Changing a nanobody against a Sphingomonas DUF433 protein

The target is a DUF433 domain-containing protein from Sphingomonas, or possibly one domain of it: MTAPDRTPWDGIIVTDPDVCFGKVRIAGTRMYVDHLLEFIEYGGSIDSYLADYSHITRAQLQAALGFTRDLVAAKRNKLKGELRHG

The binder starts as this nanobody, numbered sequentially along the chain: QVQLQESGGGLVQAGGSLRLSCAASRSISMFSLLNWYRQPPGMQRELVATITYGGRTDYADSVKGRFTISRDRARNTVYLQMNSLKPEDTGVYYCNAEEPSPSYSPDSLYWGQGTQVTVSS

Computed backbone of the complex, before any changes:
């Protein structure tokens, strides 16, 4: 119901260049987006992550994934600009 | 509770090398980040190197190309290989581990006691 007009991760995903070399995290927590991605990469699931870290909400995880999706989309656009055949 | 114990510090001449070790009392696979910090004399503690759950590394600019963080999951140990040491690298080196936490506080951080590294000119 409360989807923001601007982006799905506004106010949820933050970084600070002085914290762990600027690693991206869920606001107000020590939950790094790359930890979530690596957890899944090595066999974890969203459901097991939420069970292990029950204070993290599904909405926060969805924002982390949406943020990641948008980074991939930005990379795809750069690749299309570099590839003349396709 | 997690205990971290550093070793391998000492006195070394400029240009020399040291390898620091940090033994953990729990499986290091439980942590989202493993870090080395240092505190030079009279200065604030600074992040030197980090290694993620998946093994990706990052370094402070002042040590890139000279220091290497690594880990051995079988031995529950994190290492810092320090080459081409300079007097500016002198300080107390701390092993640090993070686990995911619902609050942005030191409660999710574990620290070793520190090991002294002194680089003479």
């Amino acid at each position: 119901m409360t989807a923001p007009d601007r982006t799905p991760w506004d106010g949820i995903i933050v970084t600070d260049p002085d914290v762990c070399f600027g690693k991206v995290r869920i606001a107000g927590t020590r939950m790094y987006v790359d930890h979530l991605l690596e957890f899944i990469e090595y066999g974890g699931s969203i459901d097991s992550y939420l069970a292990d870290y029950s204070h993290i909400t599904r909405a926060q995880l969805q924002a982390a994934l949406g943020f990641t999706r948008d980074l991939v989309a930005a990379k795809r656009n750069k690749l299309k600009g570099e590839l003349r055949h396709g | 509770q997690v205990q971290l114990q550093e070793s391998g510090g000492g006195l070394v001449q400029a240009g020399g090398s040291l390898r620091l070790s940090c033994a953990a009392s729990r499986s290091i696979s439980m942590f989202s980040l493993l870090n080395w910090y240092r505190q030079p004399p009279g200065m604030q503690r600074e992040l030197v190197a980090t290694i993620t759950y998946g093994g990706r590394t990052d370094y402070a600019d002042s040590v890139k190309g000279r220091f290497t963080i690594s880990r051995d999951r079988a031995r529950n140990t994190v290492y810092l290989q320090m080459n081409s040491l300079k007097p500016e690298d002198t300080g107390v080196y701390y092993c640090n581990a993070e686990e995911p936490s619902p609050s942005y506080s030191p409660d999710s951080l574990y620290w070793g006691q520190g090991t002294q590294v002194t680089v003479s000119s």

Every structure and every shift in binding described here is a computed prediction, not a measurement.

What does P102Q do to the starting nanobody, our first parent sequence? P102, in CDR3, rests against the target's H55.

Result: Predicted affinity is about the same, and the parent stays. The glutamine only grazes the target's T29, and the binder's Y104 loses its backbone hydrogen bond to the target's G28. The new amide appears to find no partner.

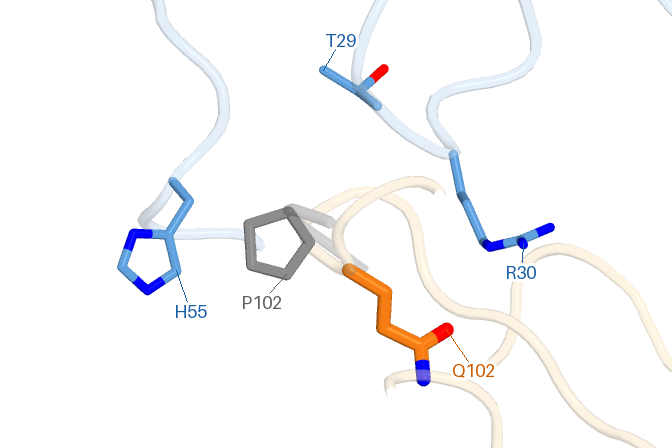
P102Q near the target's T29, R30 and H55, with the old side chain gray, the new one orange and target residues blue. The close-ups each come from a single predicted structure, whose polar contacts are dashed; the text counts only contacts that most of the models share.

What about T50M, in CDR2? The short threonine lies against the target's F21.

Result: This mutant is more likely to bind, by the model, and becomes the parent sequence. Methionine keeps F21 and also reaches the target's C20 and K23. A long, flexible, nonpolar side chain probably covers this patch more fully than threonine can.

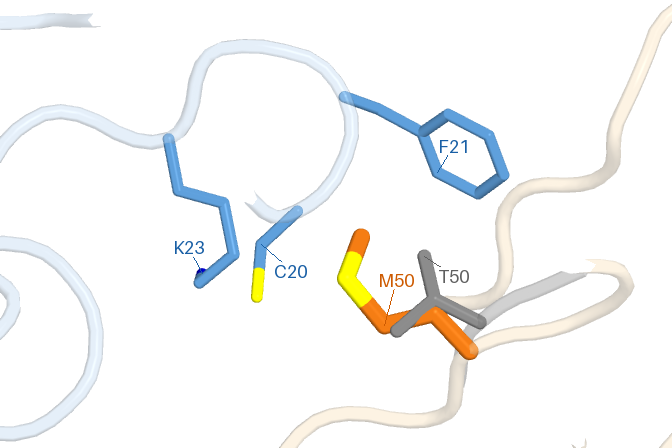
T50M with the target's C20, F21 and K23.

How does P102Q fare with M50 in place? The proline still sits against the target's H55.

Result: It brings a predicted gain and is carried forward. Y104 again loses its bond to the target's G28, but now the glutamine lies against the target's H55 and hydrogen bonds to both that residue's backbone and the target's Q60. Those bonds plausibly account for the gain. Since M50 is distant in sequence, the contacts leave it unclear why they form only now.

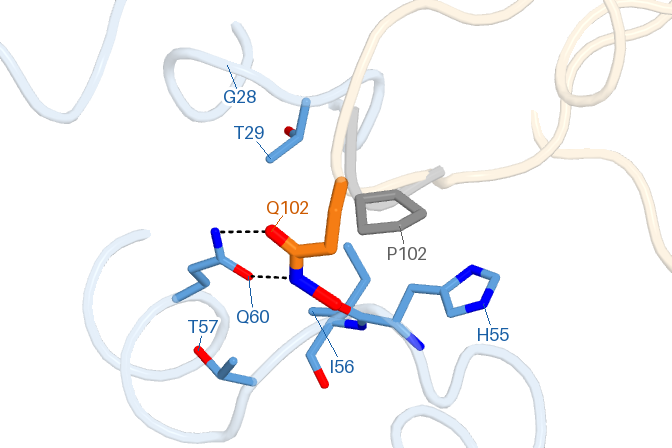
P102Q with the target's G28, T29, H55 and Q60.

What happens next door with S101N? This CDR3 serine pairs its backbone with the backbone of the target's R30.

Result: Predicted affinity is lower, so serine stays. Asparagine lies against the target's Y53 and H55, and the hydrogen bond to R30 is gone. The larger side chain may pull the loop out of register.

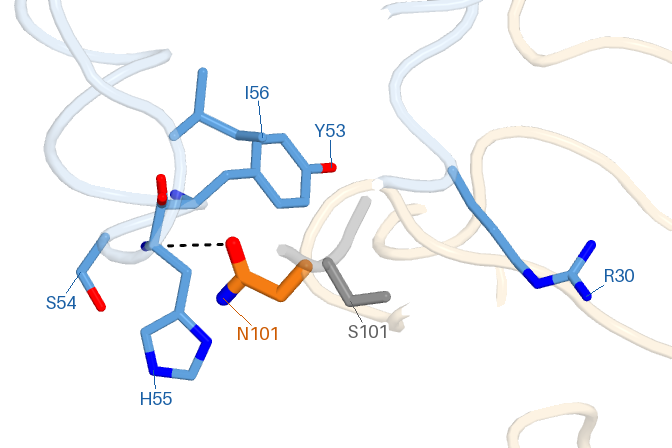
S101N with the target's R30, Y53 and H55.

Does Y59L make a difference? Y59, in CDR2, only brushes the target's F21.

Result: The predicted loss is large, and the change is dropped. Leucine brushes F21 too, while over in CDR3, P100 loses touch with the target's M31. The local contacts don't explain so large an effect. The tyrosine may help support the nanobody's own structure.

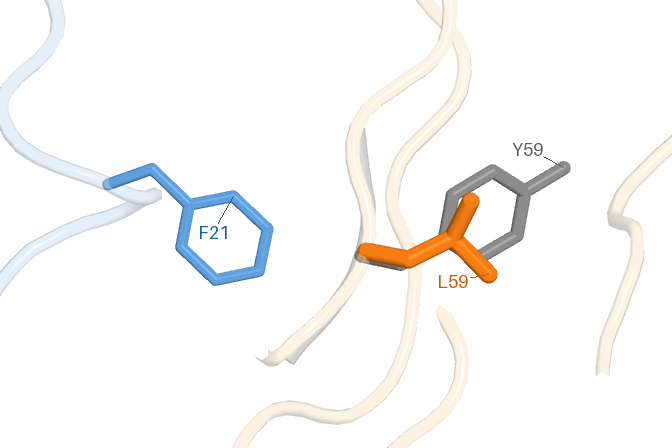
Y59L beside the target's F21.

What does E98L do? This CDR3 glutamate lies against the target's R30 and Y32, forming a salt bridge with the arginine and a hydrogen bond with the tyrosine.

Result: The mutant is much less likely to bind, by the model, which cannot place it on the target with confidence. Leucine is similar in size but has no charge and no side-chain hydrogen bonds to offer, which is the likely problem. E98 stays.

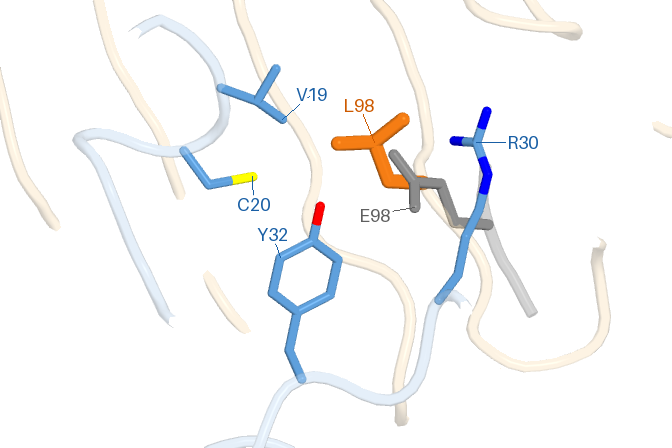
E98L with the target's V19, C20, R30 and Y32.

How about Y53F, which removes a hydroxyl from CDR2? The binder's Y53 sits against H35, E38 and F39 on a target helix.

Result: There is a predicted loss, and the parent is unchanged. Phenylalanine touches the same residues, and the binder's P100 even gains a backbone hydrogen bond to the target's H55. The hydroxyl seems to matter in a way these contacts don't reveal.

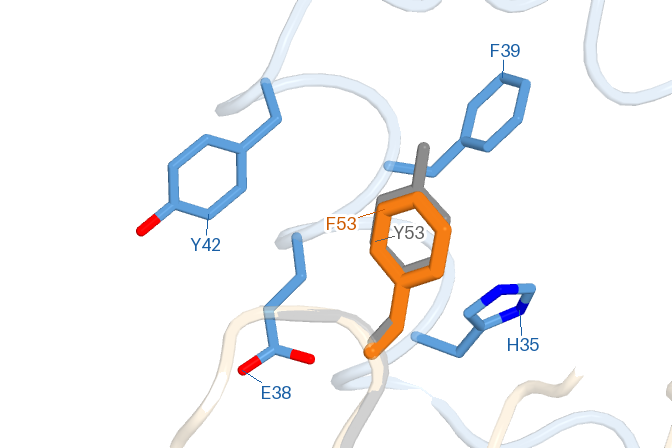
Y53F with the target's H35, E38, F39 and Y42.

What if L33V and E99R are made together? L33, in CDR1, touches the target's C20, K23 and Y32, while E99, in CDR3, has only a glancing contact with the target's R30.

Result: Predicted affinity is higher, and both changes join M50 and Q102 in the parent sequence. The smaller valine keeps only C20. The arginine lies against the target's Y53 and hydrogen bonds to the backbone of its D52. Arginine's reach and its hydrogen bond donors plausibly suit that spot, but the gain can't be assigned to either change alone.

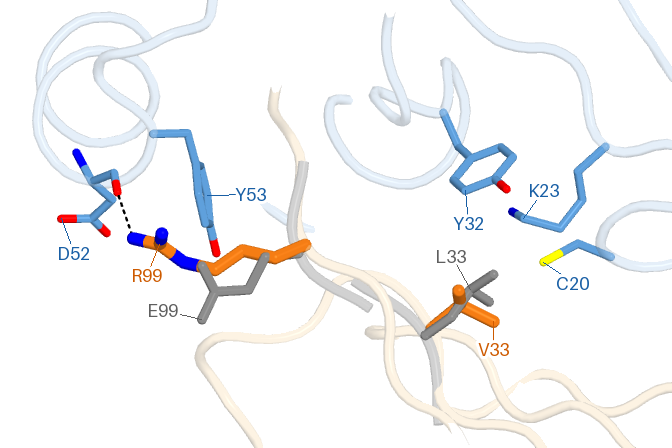
L33V and E99R with the target's C20, K23, Y32, D52 and Y53.

What comes of restoring two starting residues, with V33L and Q102P? V33 touches the target's C20, and Q102 hydrogen bonds to the backbone of the target's H55.

Result: Predicted affinity is far lower, so V33 and Q102 remain. Leucine regains the target's K23 and Y32, proline rests on H55 without the hydrogen bond, and the binder's Y104 picks up the target's R30. However, the binder's Y53 loses its backbone bond to the target's E38, and P100 comes away from the target's M31 and I56. The pair appears to unsettle both CDR2 and CDR3, though the share due to each change is unknown.

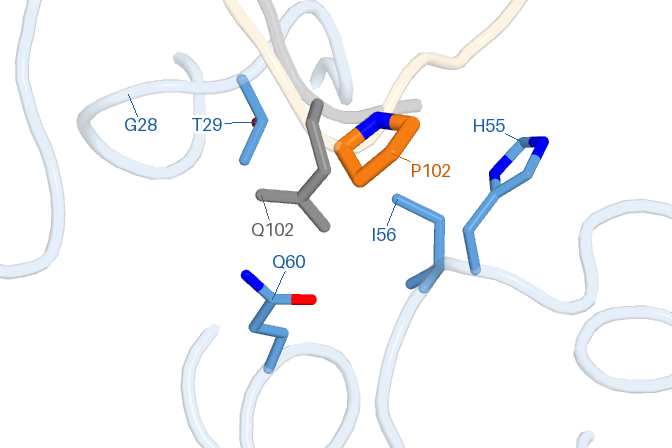
Q102P with the target's G28, T29, H55, I56 and Q60.

How does T52S compare with the parent? This CDR2 threonine hydrogen bonds to the target's E38.

Result: The model sees little difference, and threonine stays. Serine makes the same bond, although M50 slips off the target's C20. The hydroxyl is probably the useful part here, with the methyl group adding little.

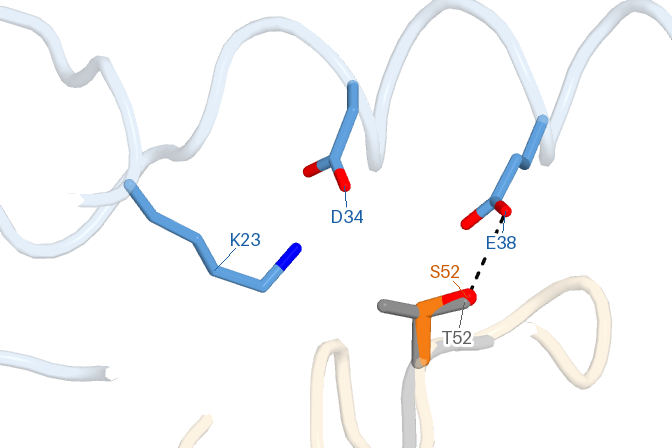
T52S with the target's K23, D34 and E38.

What does S32G do in CDR1? The binder's S32 rests against the target's H35.

Result: Predicted binding is essentially unchanged, and the parent stands. Glycine hardly reaches H35, which suggests that the serine's contact contributes little.

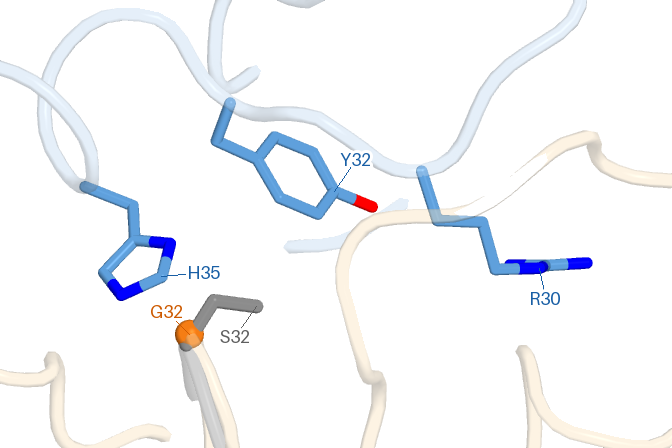
S32G with the target's R30, Y32 and H35.

And what about S32H, which replaces that same serine beside the target's H35 with a ring?

Result: A large predicted loss rules it out. Histidine touches the target's R30, Y32 and H35 and hydrogen bonds to the backbone of R30, but the binder's M30 loses its backbone bond to the target's Y53. With serine and glycine both tolerated, the likely explanation is crowding. New contacts can come at the cost of the surrounding fit.

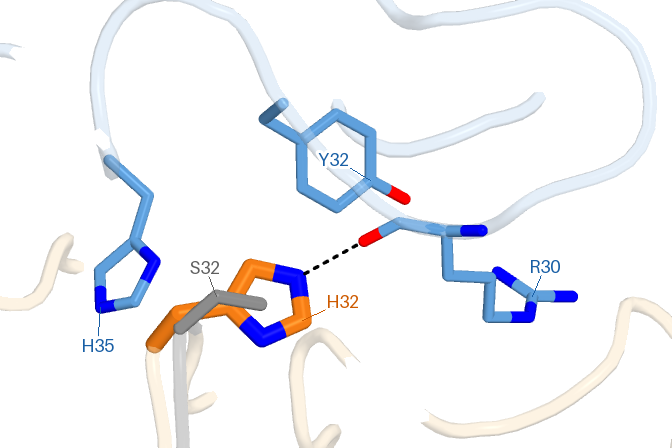
S32H with the target's R30, Y32 and H35.

What happens with G54K? This CDR2 glycine hydrogen bonds through its backbone to the target's E38.

Result: Binding is far less likely, by the model, and no reliable complex emerges, so glycine stays. A positive charge near a glutamate looks attractive on paper, but the loop may need a backbone shape or a close approach that only glycine permits.

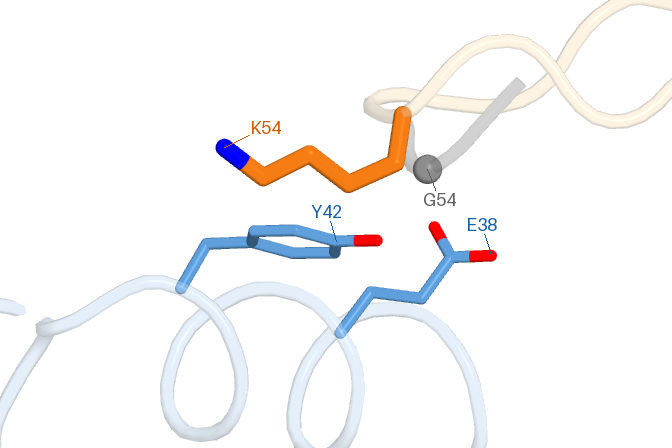
G54K with the target's E38 and Y42.

How does the opposite charge fare, with G54D? It replaces the same glycine and its backbone link to the target's E38.

Result: This too is a large predicted loss, with no dependable placement, and it is discarded. Aspartate could be repelled by E38, but since both charges fare badly, the simpler inference is that this position has little tolerance for a side chain.

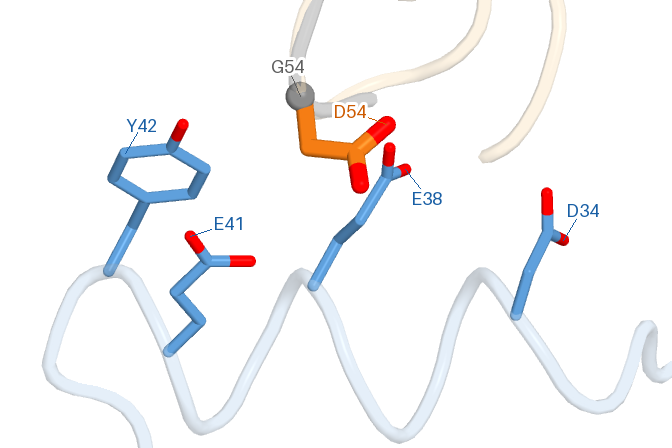
G54D laid onto the parent's pose, with the target's D34, E38, E41 and Y42.

What do P100V and S108Y do together in CDR3? P100 nestles among the target's M31, H35, Y49, Y53 and I56, and S108 lies against the target's R30.

Result: Predicted affinity is lower, and neither change is kept. Valine holds the proline's contacts except for Y49. Tyrosine lies against R30 and hydrogen bonds to it, but the binder's E98 and L109 no longer sit snugly on that arginine, and M30 loses its backbone bond to the target's Y53. A looser fit at position 100, crowding around R30, or both could be responsible.

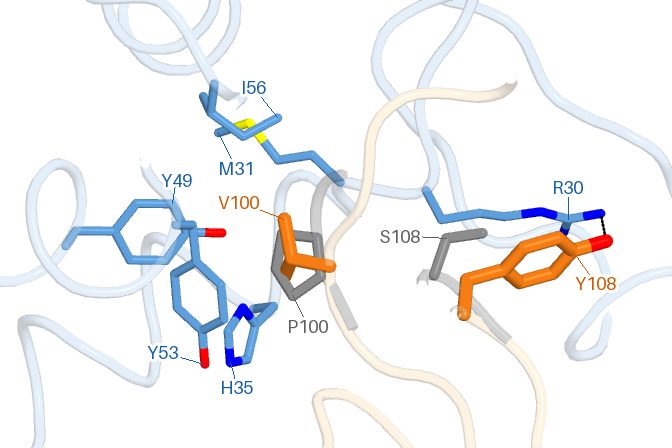
P100V and S108Y with the target's R30, M31, H35, Y49, Y53 and I56.

What about an aromatic side chain, with E98F? The glutamate it replaces makes the salt bridge to the target's R30 and the hydrogen bond to its Y32.

Result: The mutant is much less likely to bind, by the model, so E98 remains. Phenylalanine spreads across the target's V19, C20, R30 and Y32 but makes neither polar interaction. Together with the leucine mutant, this suggests that nonpolar contact is a poor substitute for the carboxylate.

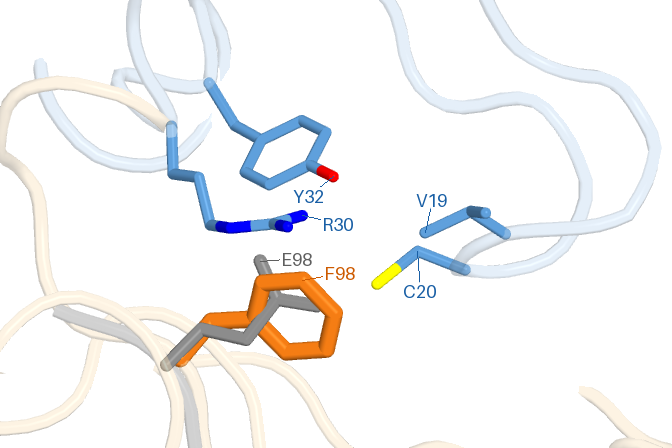
E98F with the target's V19, C20, R30 and Y32.

How do N35S and P100Q fare as a pair? N35, at the end of CDR1, just grazes the target's C20, while P100 sits among the target's M31, H35, Y49, Y53 and I56.

Result: Predicted affinity is far lower, the binding position is uncertain, and both changes are dropped. A polar glutamine may be ill suited to the proline's largely nonpolar pocket, but N35S could contribute as well.

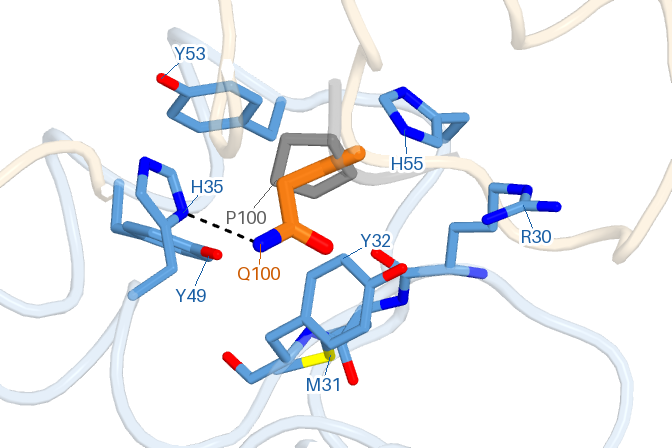
P100Q with the target's M31, H35, Y49 and Y53.

What does Y59H do? The tyrosine, as before, has only a faint contact with the target's F21.

Result: There is no clear predicted gain or loss, and tyrosine stays. Histidine makes the same faint contact. As histidine is tolerated and leucine is not, a flat ring may be what counts, perhaps for the nanobody's own structure.

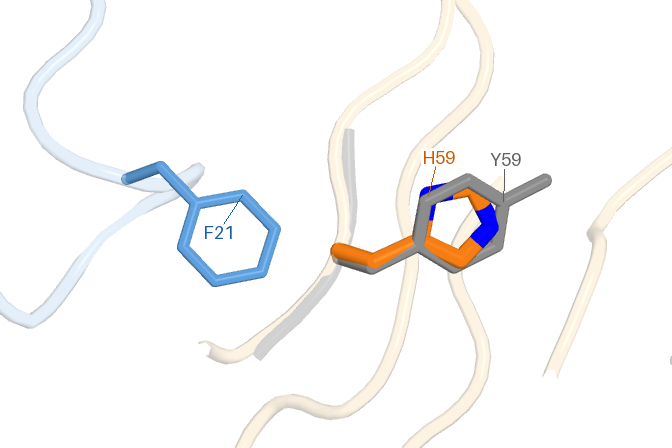
Y59H beside the target's F21.

What happens with P100K on its own? It replaces the proline held between the target's M31, H35, Y49, Y53 and I56.

Result: The model gives a large predicted loss and no trustworthy complex, so proline stays. A long, charged side chain probably fits this pocket poorly, and the loop also loses proline's rigidity. That reading is consistent with the valine and glutamine mutants, although each of those carried a second change.

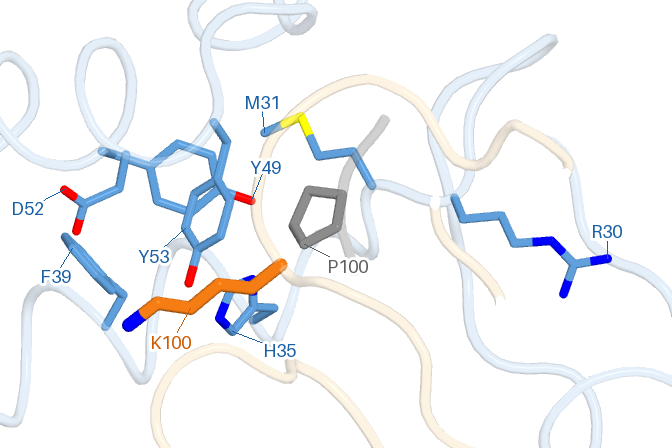
P100K laid onto the parent's pose, with the target's M31, H35, Y49 and Y53.

The best design carries L33V, T50M, E99R and P102Q. Its predicted affinity is far higher than that of the starting nanobody, and its interface is modelled with confidence.

Its sequence is: QVQLQESGGGLVQAGGSLRLSCAASRSISMFSVLNWYRQPPGMQRELVAMITYGGRTDYADSVKGRFTISRDRARNTVYLQMNSLKPEDTGVYYCNAERPSQSYSPDSLYWGQGTQVTVSS

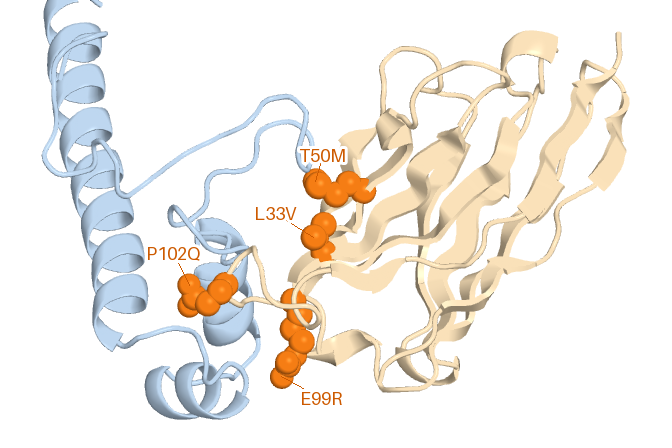
The whole final complex, with the target pale blue, the binder pale orange and the side chains that differ from the start as orange spheres.

So what does this target want from a binder? In CDR3, the predictions favor glutamate at 98 to meet the target's R30 and Y32, proline at 100 in the pocket around the target's M31, Y49, Y53 and I56, and serine at 101, whose backbone pairs with R30. In CDR2, they favor a small hydroxyl side chain at 52, tyrosine at 53 and glycine at 54, all holding the target's E38, with a ring at 59. The binder's R56 adds salt bridges to the target's D34 and E38, though it was never varied.

The predicted gains come from a long nonpolar methionine at 50, over the target's C20, F21 and K23, and, with that in place, glutamine at 102 reaching the backbone of the target's H55. Valine at 33 and arginine at 99, which reaches the target's D52 and Y53, are favored as a pair.

The predictions argue against nonpolar replacements at 98, lysine at 100, either charge at 54, leucine at 59, phenylalanine at 53 and larger side chains at 32 or 101. They also warn against adding contacts at the expense of existing hydrogen bonds and salt bridges.